Mutating an antibody Fv against archaeal elongation factor 1-beta

An aspartate on a helix of archaeal elongation factor 1-beta, held between antibody arginines, marks this site, with more acidic residues and a hydrophobic patch nearby. Every structure and binding effect described here was computed, and none was measured.

Target: MARVIVTLKVMPSDPSVDLDKISKEAEKIISDFEGTIMENTKQPIGFGLVALHIKFNMDENKGSTDPIEDLIKQAEGVESVEVIAISRAFG

Starting Fv: VH: EVQLVESGGGLVQPGGSLRLSCAASGFDISKTRMHWVRQAPGKGLEWVASIRQELNSIYYADSVKGRFTISADTSKNTAYLQMNSLRAEDTAVYYCARLSPSKSPNEHYWGQGTLVTVSS VL: DIQMTQSPSSLSASVGDRVTITCRASQSSRMLLAWYQQKPGKAPKLLIYSGYKLQSGVPSRFSGSRSGTDFTLTISSLQPEDFATYYCQQWGLSGTTFGQGTKVEIK

The two are predicted to dock like this:
Amino acid sequence: MARVIVTLKVMPSDPSVDLDKISKEAEKIISDFEGTIMENTKQPIGFGLVALHIKFNMDENKGSTDPIEDLIKQAEGVESVEVIAISRAFG
Amino acid sequence: EVQLVESGGGLVQPGGSLRLSCAASGFDISKTRMHWVRQAPGKGLEWVASIRQELNSIYYADSVKGRFTISADTSKNTAYLQMNSLRAEDTAVYYCARLSPSKSPNEHYWGQGTLVTVSS
Amino acid sequence: DIQMTQSPSSLSASVGDRVTITCRASQSSRMLLAWYQQKPGKAPKLLIYSGYKLQSGVPSRFSGSRSGTDFTLTISSLQPEDFATYYCQQWGLSGTTFGQGTKVEIK
């Protein structure tokens, strides 16, 4: 089965936001859609803001990542979610 | 101002082919998920296909897999639906749409629809 | 796969009535749900997104809610312009699908 590998950039709404809380919520949402976390790193972006880069894979046939992105964006303290990389494993 | 304009509908015989176009303005279609949704006369809405071009992410309803192909030309800001091996049950108004159930008012747009009639 | 069953398929109501339309998911899972209104010859119009959030320009008599696997659209006091067909749309593991629709007719 082909897997899709996705990297999300998750932006907090301000520097005071608890990134670890956002990270745990995002990982739970990804797991609920049967995704597997590969990497989860903090990336400074300036002005006191730090983004999360979350890399995961999932079955290509389980549908798009759109609902994952939308649900993470609804989490408290999240300003935006962007797919910054996507590739196909095994193909 | 966001607009979606479908074209290419018409009368076609069973087994025939037709290509629908959805010209978008006011946003970059390559950055969003574009949908085709159809509605047979007197029936409900049926999702047909979607494309998110920047991600090469394409999905089809089972009823059209292998017969329909969705694509986009980013230089023309236009999405397409190539319909092959058409059947009477494909008769419907075909809408193109930009849909996001989670976002603010400016992320949901529908075209006016284009009628496809598959009849002998 | 998640199936969405919309009910009722049709109803008759009078101006001023409270109307309730339900979409039921076949299993409990994370999903996003939208509600649309469609009048004959027109494209669907978004009413509710994310299950409960009111789209800009939609009257406050429309509301959305969730209880378990049931998603509900409520019109608190039906108006003449509300006679239409209503659809739910879900985003979940099975991709995106529409309910079969509920036609609201004048009694």
């Amino acid at each position: 089965m082909a897997r899709v590998i996705v990297t999300l950039k998750v932006m907090p709404s301000d520097p005071s936001v608890d990134l670890d809380k956002i990270s745990k919520e995002a990982e739970k949402i990804i797991s609920d859609f049967e995704g597997t976390i590969m990497e989860n790193t903090k990336q400074p972006i300036g002005f006191g803001l730090v983004a999360l880069h979350i890399k995961f894979n999932m079955d290509e046939n389980k549908g798009s990542t759109d609902p994952i992105e939308d649900l993470i964006k609804q989490a408290e303290g999240v300003e935006s979610v962007e797919v910054i990389a996507i590739s196909r494993a095994f193909g | 101002e966001v607009q979606l304009v479908e074209s290419g509908g018409g009368l076609v015989q069973p087994g025939g082919s037709l290509r629908l176009s959805c010209a978008a303005s006011g946003f970059d279609i390559s950055k969003t998920r574009m949908h085709w949704v159809r509605q047979a006369p007197g029936k409900g809405l049926e999702w047909v296909a979607s494309i998110r071009q920047e991600l090469n992410s394409i999905y089809y309803a089972d009823s059209v897999k292998g017969r329909f192909t969705i694509s986009a030309d980013t230089s023309k800001n236009t999405a397409y639906l190539q319909m092959n091996s058409l059947r009477a049950e494909d008769t419907a108004v075909y809408y193109c749409a930009r849909l996001s159930p989670s976002k603010s008012p400016n992320e949901h747009y529908w075209g006016q629809g284009t009628l496809v009639t598959v009849s002998s | 796969d998640i199936q969405m069953t919309q009910s009722p398929s049709s109803l008759s109501a009078s101006v001023g009535d409270r109307v309730t339309i339900t979409c039921r998911a076949s299993q409990s899972s994370r999903m996003l749900l939208a509600w649309y209104q469609q009048k004959p010859g027109k494209a669907p119009k978004l009413l509710i997104y994310s299950g409960y959030k009111l789209q800009s320009g939609v009257p406050s008599r429309f509301s959305g809610s969730r209880s378990g696997t049931d998603f509900t659209l409520t019109i608190s006091s039906l108006q003449p312009e509300d006679f239409a067909t209503y659809y739910c749309q879900q985003w979940g593991l099975s991709g995106t699908t529409f309910g079969q629709g509920t036609k609201v007719e004048i009694k």

Numbering runs sequentially along each chain. Binder residues are labelled heavy or light; all others belong to the target.

At the start, heavy Arg33 and Arg52 formed salt bridges with that aspartate, Asp66, and heavy Arg52 also reached Glu69. Heavy Leu55 rested on the strand residues Val83 and Ile86, while heavy Tyr59 hydrogen-bonded to the loop backbone at Gly63 and Ser64. Light Arg30, Leu32 and Leu93 covered the patch formed by Phe33 and Leu71. Each step mutated the running best, initially this design, and was compared with it.

Step 1. Light p.Arg30Tyr, in CDR-L1, came out behind in the prediction. The arginine had lain against Phe33 and Leu71 while forming salt bridges with Glu25 and Asp32. Tyrosine kept only the hydrophobic contacts, suggesting that this position benefited from a positive charge as well.

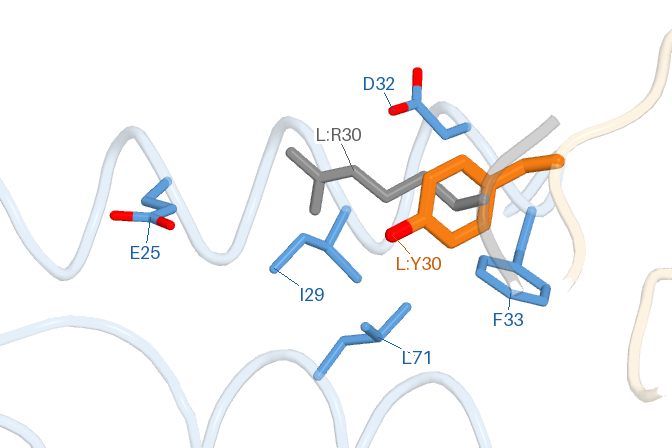
Light p.Arg30Tyr near target Glu25, Asp32, Phe33 and Leu71, with the old side chain gray, the new one orange and target residues blue. In every panel, a dashed line is a polar contact in that particular model; the text goes by what most predictions agree on, which may be fewer bonds.

Step 2. With heavy p.Pro101Val in CDR-H3, light p.Arg30Tyr and light p.Lys53Asn in CDR-L2, predicted affinity decreased. Light Tyr30 touched Asp32, Phe33 and Leu71 but again lacked the salt bridges. Heavy Val101 only grazed Asp70, as the proline had, along with Gln74, and light position 53 had no lasting contact either way. The lost charge was the likeliest cause, given step 1.

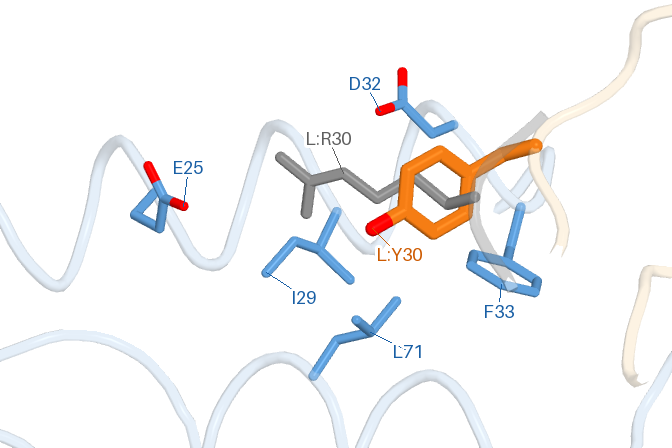
Light p.Arg30Tyr beside target Glu25, Asp32, Phe33 and Leu71.

Step 3. Light p.Arg30Tyr, joined by light p.Trp91Arg and p.Thr96Pro in CDR-L3, left predicted binding about the same. Light Tyr30 gave up the salt bridges and Leu71, but light Arg91 paired with Asp70, where tryptophan had merely brushed Pro67. Light position 96 made no steady contact. Elsewhere, heavy Glu107 paired with Lys73 and light Leu32 met Pro67. Gains may have offset losses, and the starting design remained the running best.

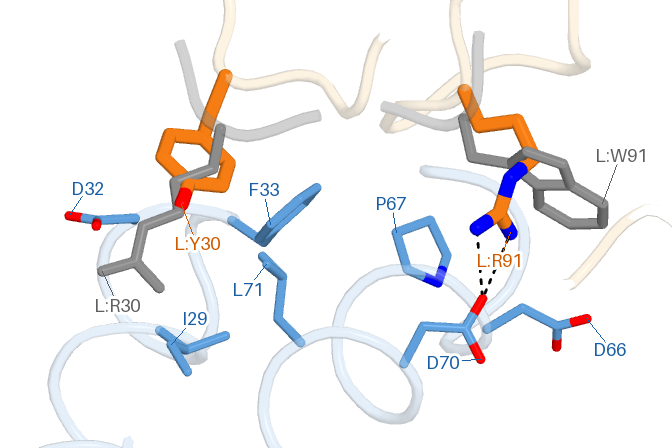
Light p.Arg30Tyr and p.Trp91Arg among target Asp32, Phe33, Pro67, Asp70 and Leu71.

Step 4. Light p.Trp91Arg alone made little difference to predicted affinity and was not kept. A faint contact with Pro67 again became a salt bridge with Asp70. Charged groups must shed water to pair, so a new salt bridge need not bring a net gain.

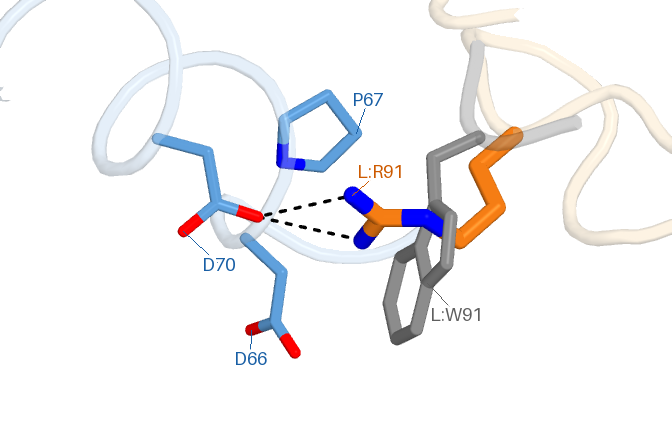
Light p.Trp91Arg beside target Asp66, Pro67 and Asp70.

Step 5. Heavy p.Arg52Lys and p.Leu55Val in CDR-H2, with light p.Leu93Phe in CDR-L3, made the Fv far less likely to bind, by the model. It could not be placed reliably, so its new contacts were unknown. The original residues had engaged Asp66 and Glu69, Val83 and Ile86, and Phe33, respectively. Shortening the heavy side chains or enlarging the light one could have been responsible.

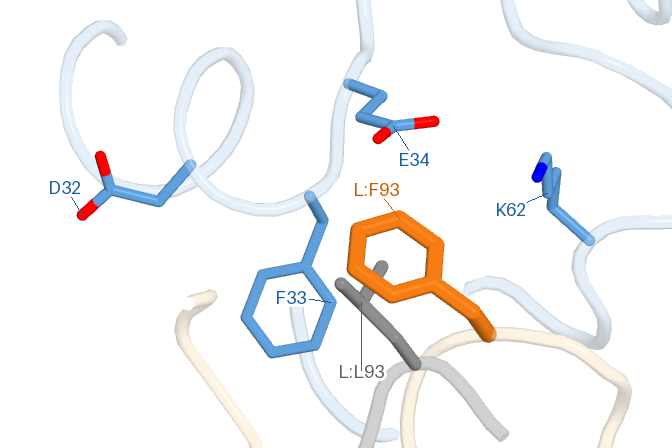
Light p.Leu93Phe near target Asp32, Phe33, Glu34 and Lys62.

Step 6. Predicted binding was much weaker with light p.Leu32Tyr in CDR-L1. The leucine had nestled against Leu71, whereas the mutant had no dependable binding position. A larger ring with a polar tip probably fitted poorly against this hydrophobic stretch of helix.

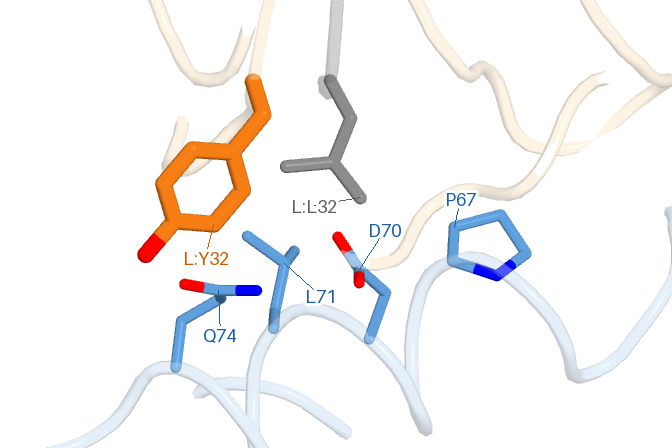
Light p.Leu32Tyr near target Pro67, Asp70, Leu71 and Gln74.

Step 7. Light p.Lys53Asn, p.Leu93Gly and p.Thr96Pro together came out ahead in the prediction, and all were carried forward. Light Gly93 gave up the leucine's contact with Phe33 and skimmed Lys62, Gly63 and Ser64; light positions 53 and 96 still had no steady contact. New backbone hydrogen bonds linked heavy Leu55 and Asn56 with Arg88, and heavy Tyr59 with Glu60. A reshaped CDR-L3 may have let the heavy chain settle better, but no mutation could be credited individually.

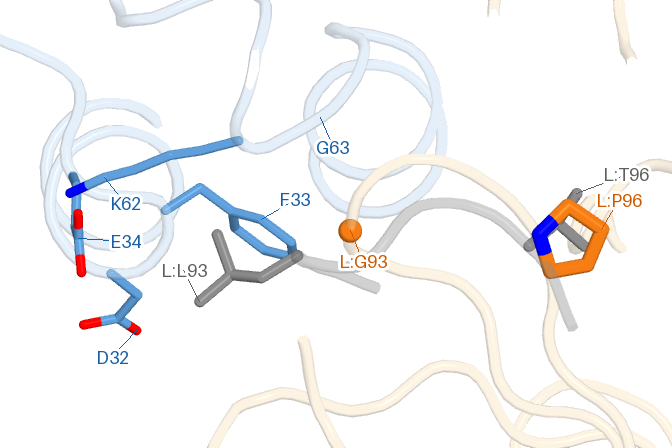
Light p.Leu93Gly and p.Thr96Pro with target Phe33, Lys62 and Gly63.

Step 8. The combination of heavy p.Leu55Val, light p.Arg30Glu and light p.Leu32Tyr was expected to hurt greatly. No reliable complex emerged. The mutations shortened the leucine against Val83 and Ile86, reversed the charge facing Glu25 and Asp32, and put a ring beside Leu71. Light Tyr32 had caused a similar collapse alone, so the others' share was unclear.

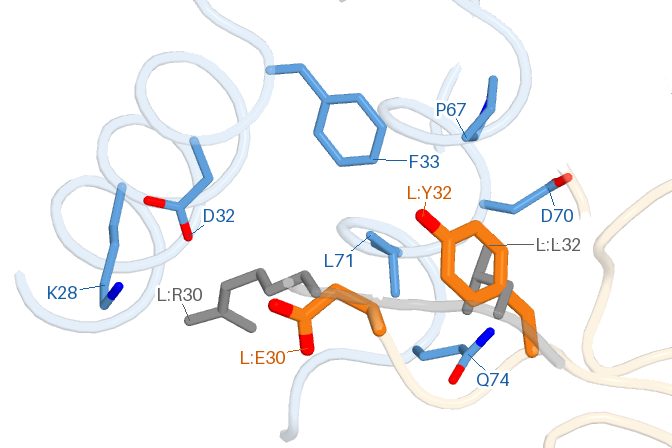
Light p.Arg30Glu and p.Leu32Tyr near target Lys28, Asp32, Phe33 and Leu71.

Step 9. Predicted affinity fell sharply with heavy p.Arg52Ser. The arginine had bridged Asp66 and Glu69, and without it the model found no convincing placement. Serine is short and neutral, so this single mutation pointed to the charged contact as an anchor of the interface.

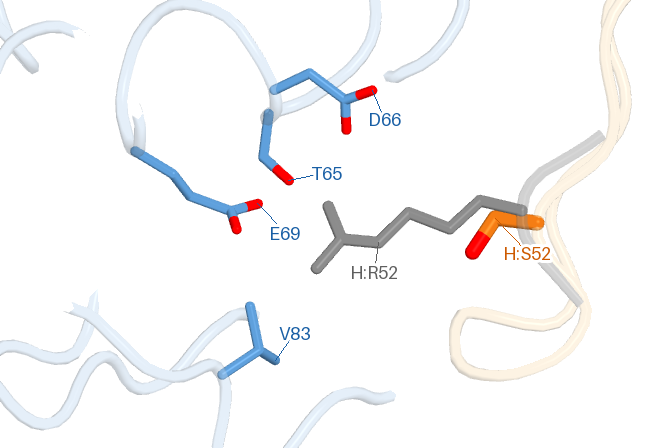
Heavy p.Arg52Ser, overlaid on the earlier design's pose, near target Asp66 and Glu69.

Step 10. Heavy p.Tyr59Arg, in CDR-H2, weakened predicted binding. Tyrosine had lain along Glu60, Gly63 and Ser64 and hydrogen-bonded to their backbone. Arginine retained only the bond to Glu60 and contact with Gly63, while heavy Glu107 came close to the like-charged Asp70. A flat ring with a hydroxyl seemed to suit this exposed backbone better than a flexible cation.

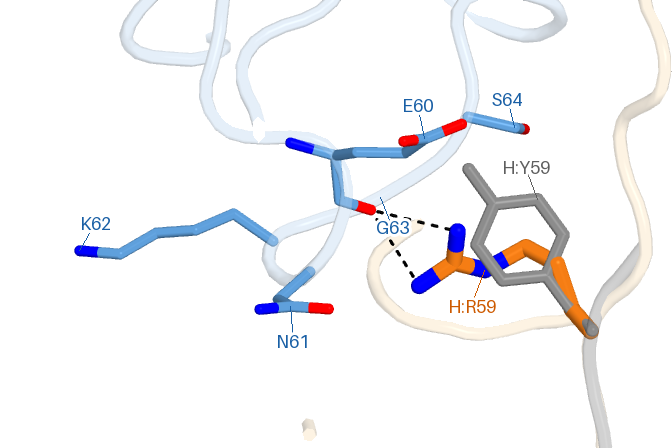
Heavy p.Tyr59Arg beside target Glu60, Gly63 and Ser64.

Step 11. Light p.Gly93Phe came out far behind in the prediction. Where glycine had hardly touched the target, phenylalanine leaned on Lys62 and made a backbone-to-backbone hydrogen bond with Gly63, though light Arg30 lost its salt bridge with Glu25. These contacts did not readily explain so large a drop. The loop may have needed glycine's small size or backbone freedom.

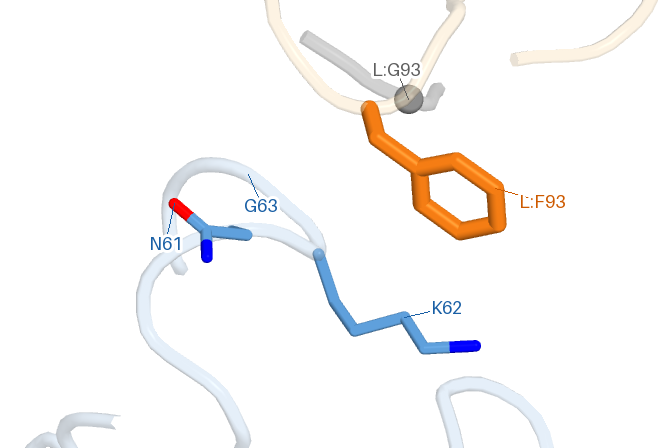
Light p.Gly93Phe beside target Asn61, Lys62 and Gly63.

Step 12. Heavy p.Arg52Gly with light p.Gly93Arg and p.Ser94Asp was much less likely to bind, by the model. Its position on the target was uncertain. The heavy mutation removed the partner of Asp66 and Glu69, which step 9 suggested was enough by itself. The light mutations put charges where small CDR-L3 residues had skirted Lys62 and Gly63, with effects that could not be separated.

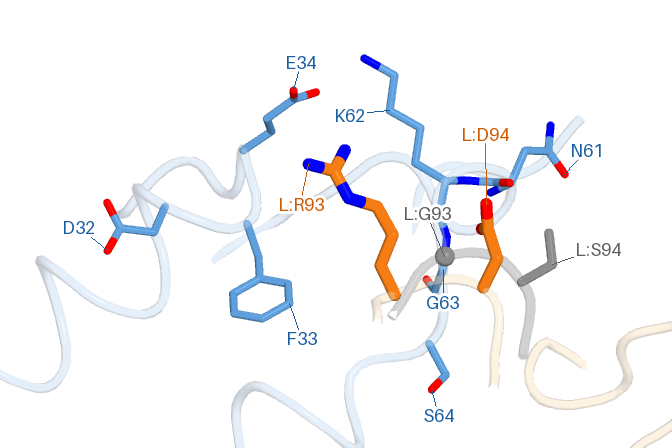
Light p.Gly93Arg and p.Ser94Asp, overlaid on the earlier design's pose, near target Asn61, Lys62, Gly63 and Ser64.

Step 13. With light p.Trp91Arg, predicted affinity increased, and the mutation joined the running best. Arginine exchanged a glancing contact with Pro67 for a salt bridge with Asp70, just as in step 4, when the prediction had hardly moved. The difference was the background: perhaps light Gly93 and Pro96 now positioned the loop to profit from that pairing.

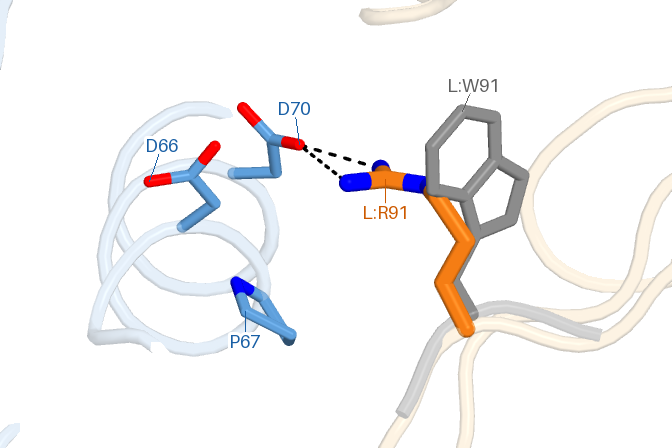
Light p.Trp91Arg with target Asp66, Pro67 and Asp70.

Step 14. Heavy p.Arg52Ala, light p.Arg30Tyr and light p.Ser50Pro in CDR-L2 gave far weaker predicted binding. No trustworthy arrangement was found. Gone were the side chains that had paired with Asp66 and Glu69, paired with Asp32, and hydrogen-bonded to Gln74, respectively. The loss of heavy Arg52 was the leading suspect, although all could have contributed.

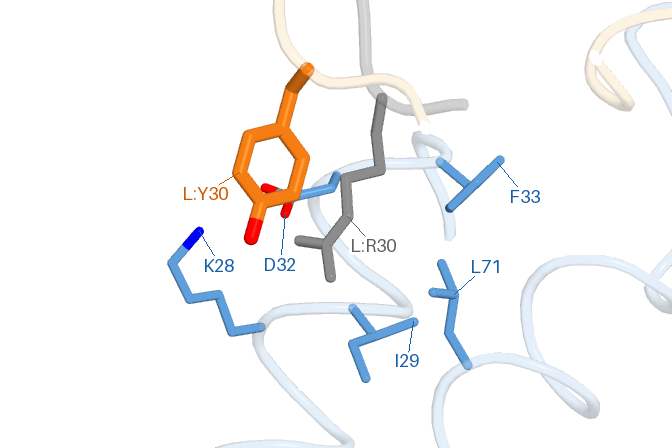
Light p.Arg30Tyr, overlaid on the earlier design's pose, near target Asp32, Phe33 and Leu71.

Step 15. Predicted affinity decreased greatly with heavy p.Arg52Lys, light p.Ser50Ala and the reversion light p.Arg91Trp. Despite its charge, heavy Lys52 only grazed Asp66 and Glu69. Light Ala50 lost the hydrogen bond to Gln74, and light Trp91 rested on Pro67 instead of pairing with Asp70. The heavy-chain bonds to Arg88 and light Arg30's contact with Phe33 also disappeared. Lysine seemed a poor substitute for arginine's broad guanidinium group, though it was never tested alone.

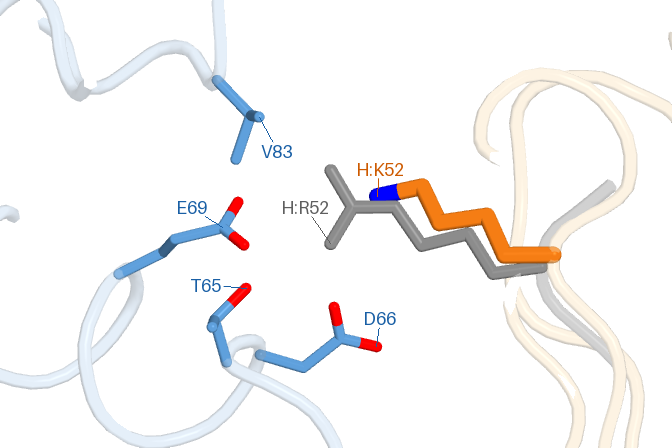
Heavy p.Arg52Lys beside target Asp66 and Glu69.

Step 16. Light p.Arg91Glu was expected to hurt substantially. The salt bridge with Asp70 gave way to a slight touch on Pro67, and a hydrogen bond gained between heavy Ser102 and Asp70 did not compensate. Glutamate was probably repelled by this acidic helix, where neutral tryptophan had been tolerated.

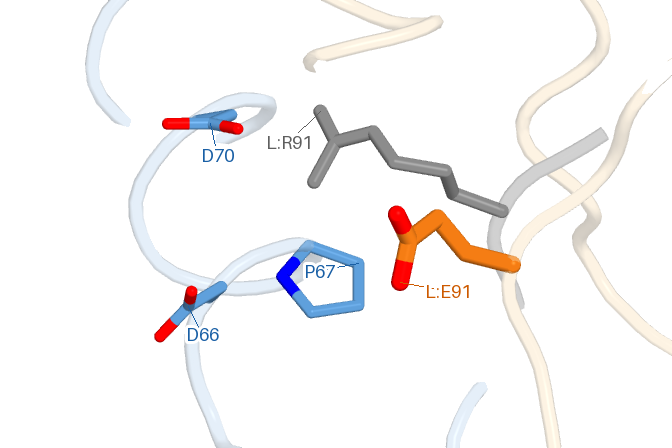
Light p.Arg91Glu near target Asp66, Pro67 and Asp70.

Step 17. Heavy p.Ser57Asn in CDR-H2, light p.Arg30Lys and light p.Gly92Pro in CDR-L3 came out far behind in the prediction. Light Lys30 only brushed Asp32 and Phe33, losing the salt bridge and Leu71. Light Pro92 lost glycine's faint contacts with Phe33, Lys62 and Pro67, and heavy Asn57 kept only a slight one with Ser64. The heavy-chain hydrogen bonds to Arg88 and Glu60 vanished too. The Fv may have shifted as a whole, but no single cause was isolated.

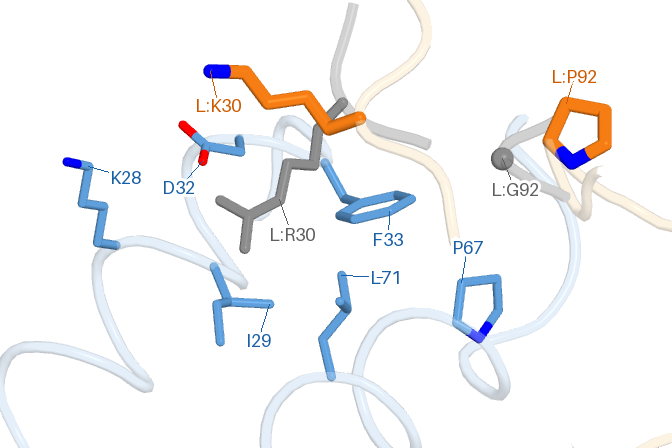
Light p.Arg30Lys and p.Gly92Pro near target Asp32, Phe33, Pro67 and Leu71.

The best design overall came from step 13 and carried light p.Lys53Asn, p.Trp91Arg, p.Leu93Gly and p.Thr96Pro. Its predicted binding was far stronger than that of the start, and its interface was modelled with confidence.

Final Fv: VH: EVQLVESGGGLVQPGGSLRLSCAASGFDISKTRMHWVRQAPGKGLEWVASIRQELNSIYYADSVKGRFTISADTSKNTAYLQMNSLRAEDTAVYYCARLSPSKSPNEHYWGQGTLVTVSS VL: DIQMTQSPSSLSASVGDRVTITCRASQSSRMLLAWYQQKPGKAPKLLIYSGYNLQSGVPSRFSGSRSGTDFTLTISSLQPEDFATYYCQQRGGSGPTFGQGTKVEIK

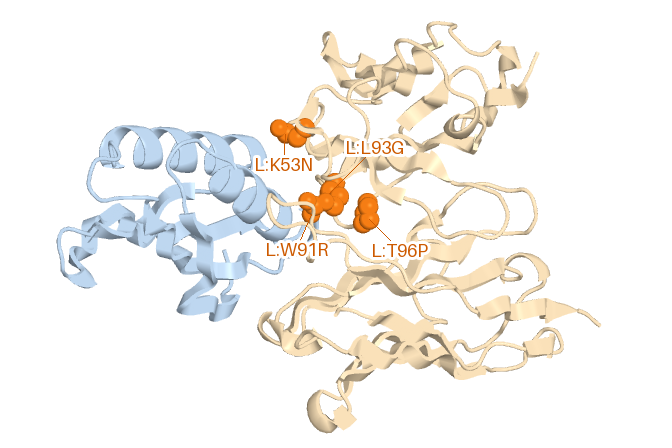
The whole final complex, with the target pale blue, the binder pale orange and side chains that differ from the start shown as orange spheres.

For this target, the predictions favor arginines facing the acidic helices: heavy Arg52 at Asp66 and Glu69, light Arg91 at Asp70, and light Arg30 at Asp32, where it also covers Phe33 and Leu71. Heavy Arg33 at Asp66 and heavy Glu107 at Lys73 add salt bridges in the final model, though neither was mutated.

Around these charges, the predictions favor a compact hydrophobic residue at light position 32 against Pro67 and Leu71, tyrosine at heavy position 59 along the backbone of Glu60, Gly63 and Ser64, and glycine at light position 93, which arrived together with light Asn53 and Pro96. Heavy Leu55 on Val83 and Ile86 and light Ser50 at Gln74 appear worth keeping, although they were changed only in combinations.

The predictions argue against replacing heavy Arg52, placing an acid at light position 91, or putting aromatic rings at light positions 30, 32 and 93. Even lysine in place of arginine failed to keep the modelled salt bridges in the combinations tried.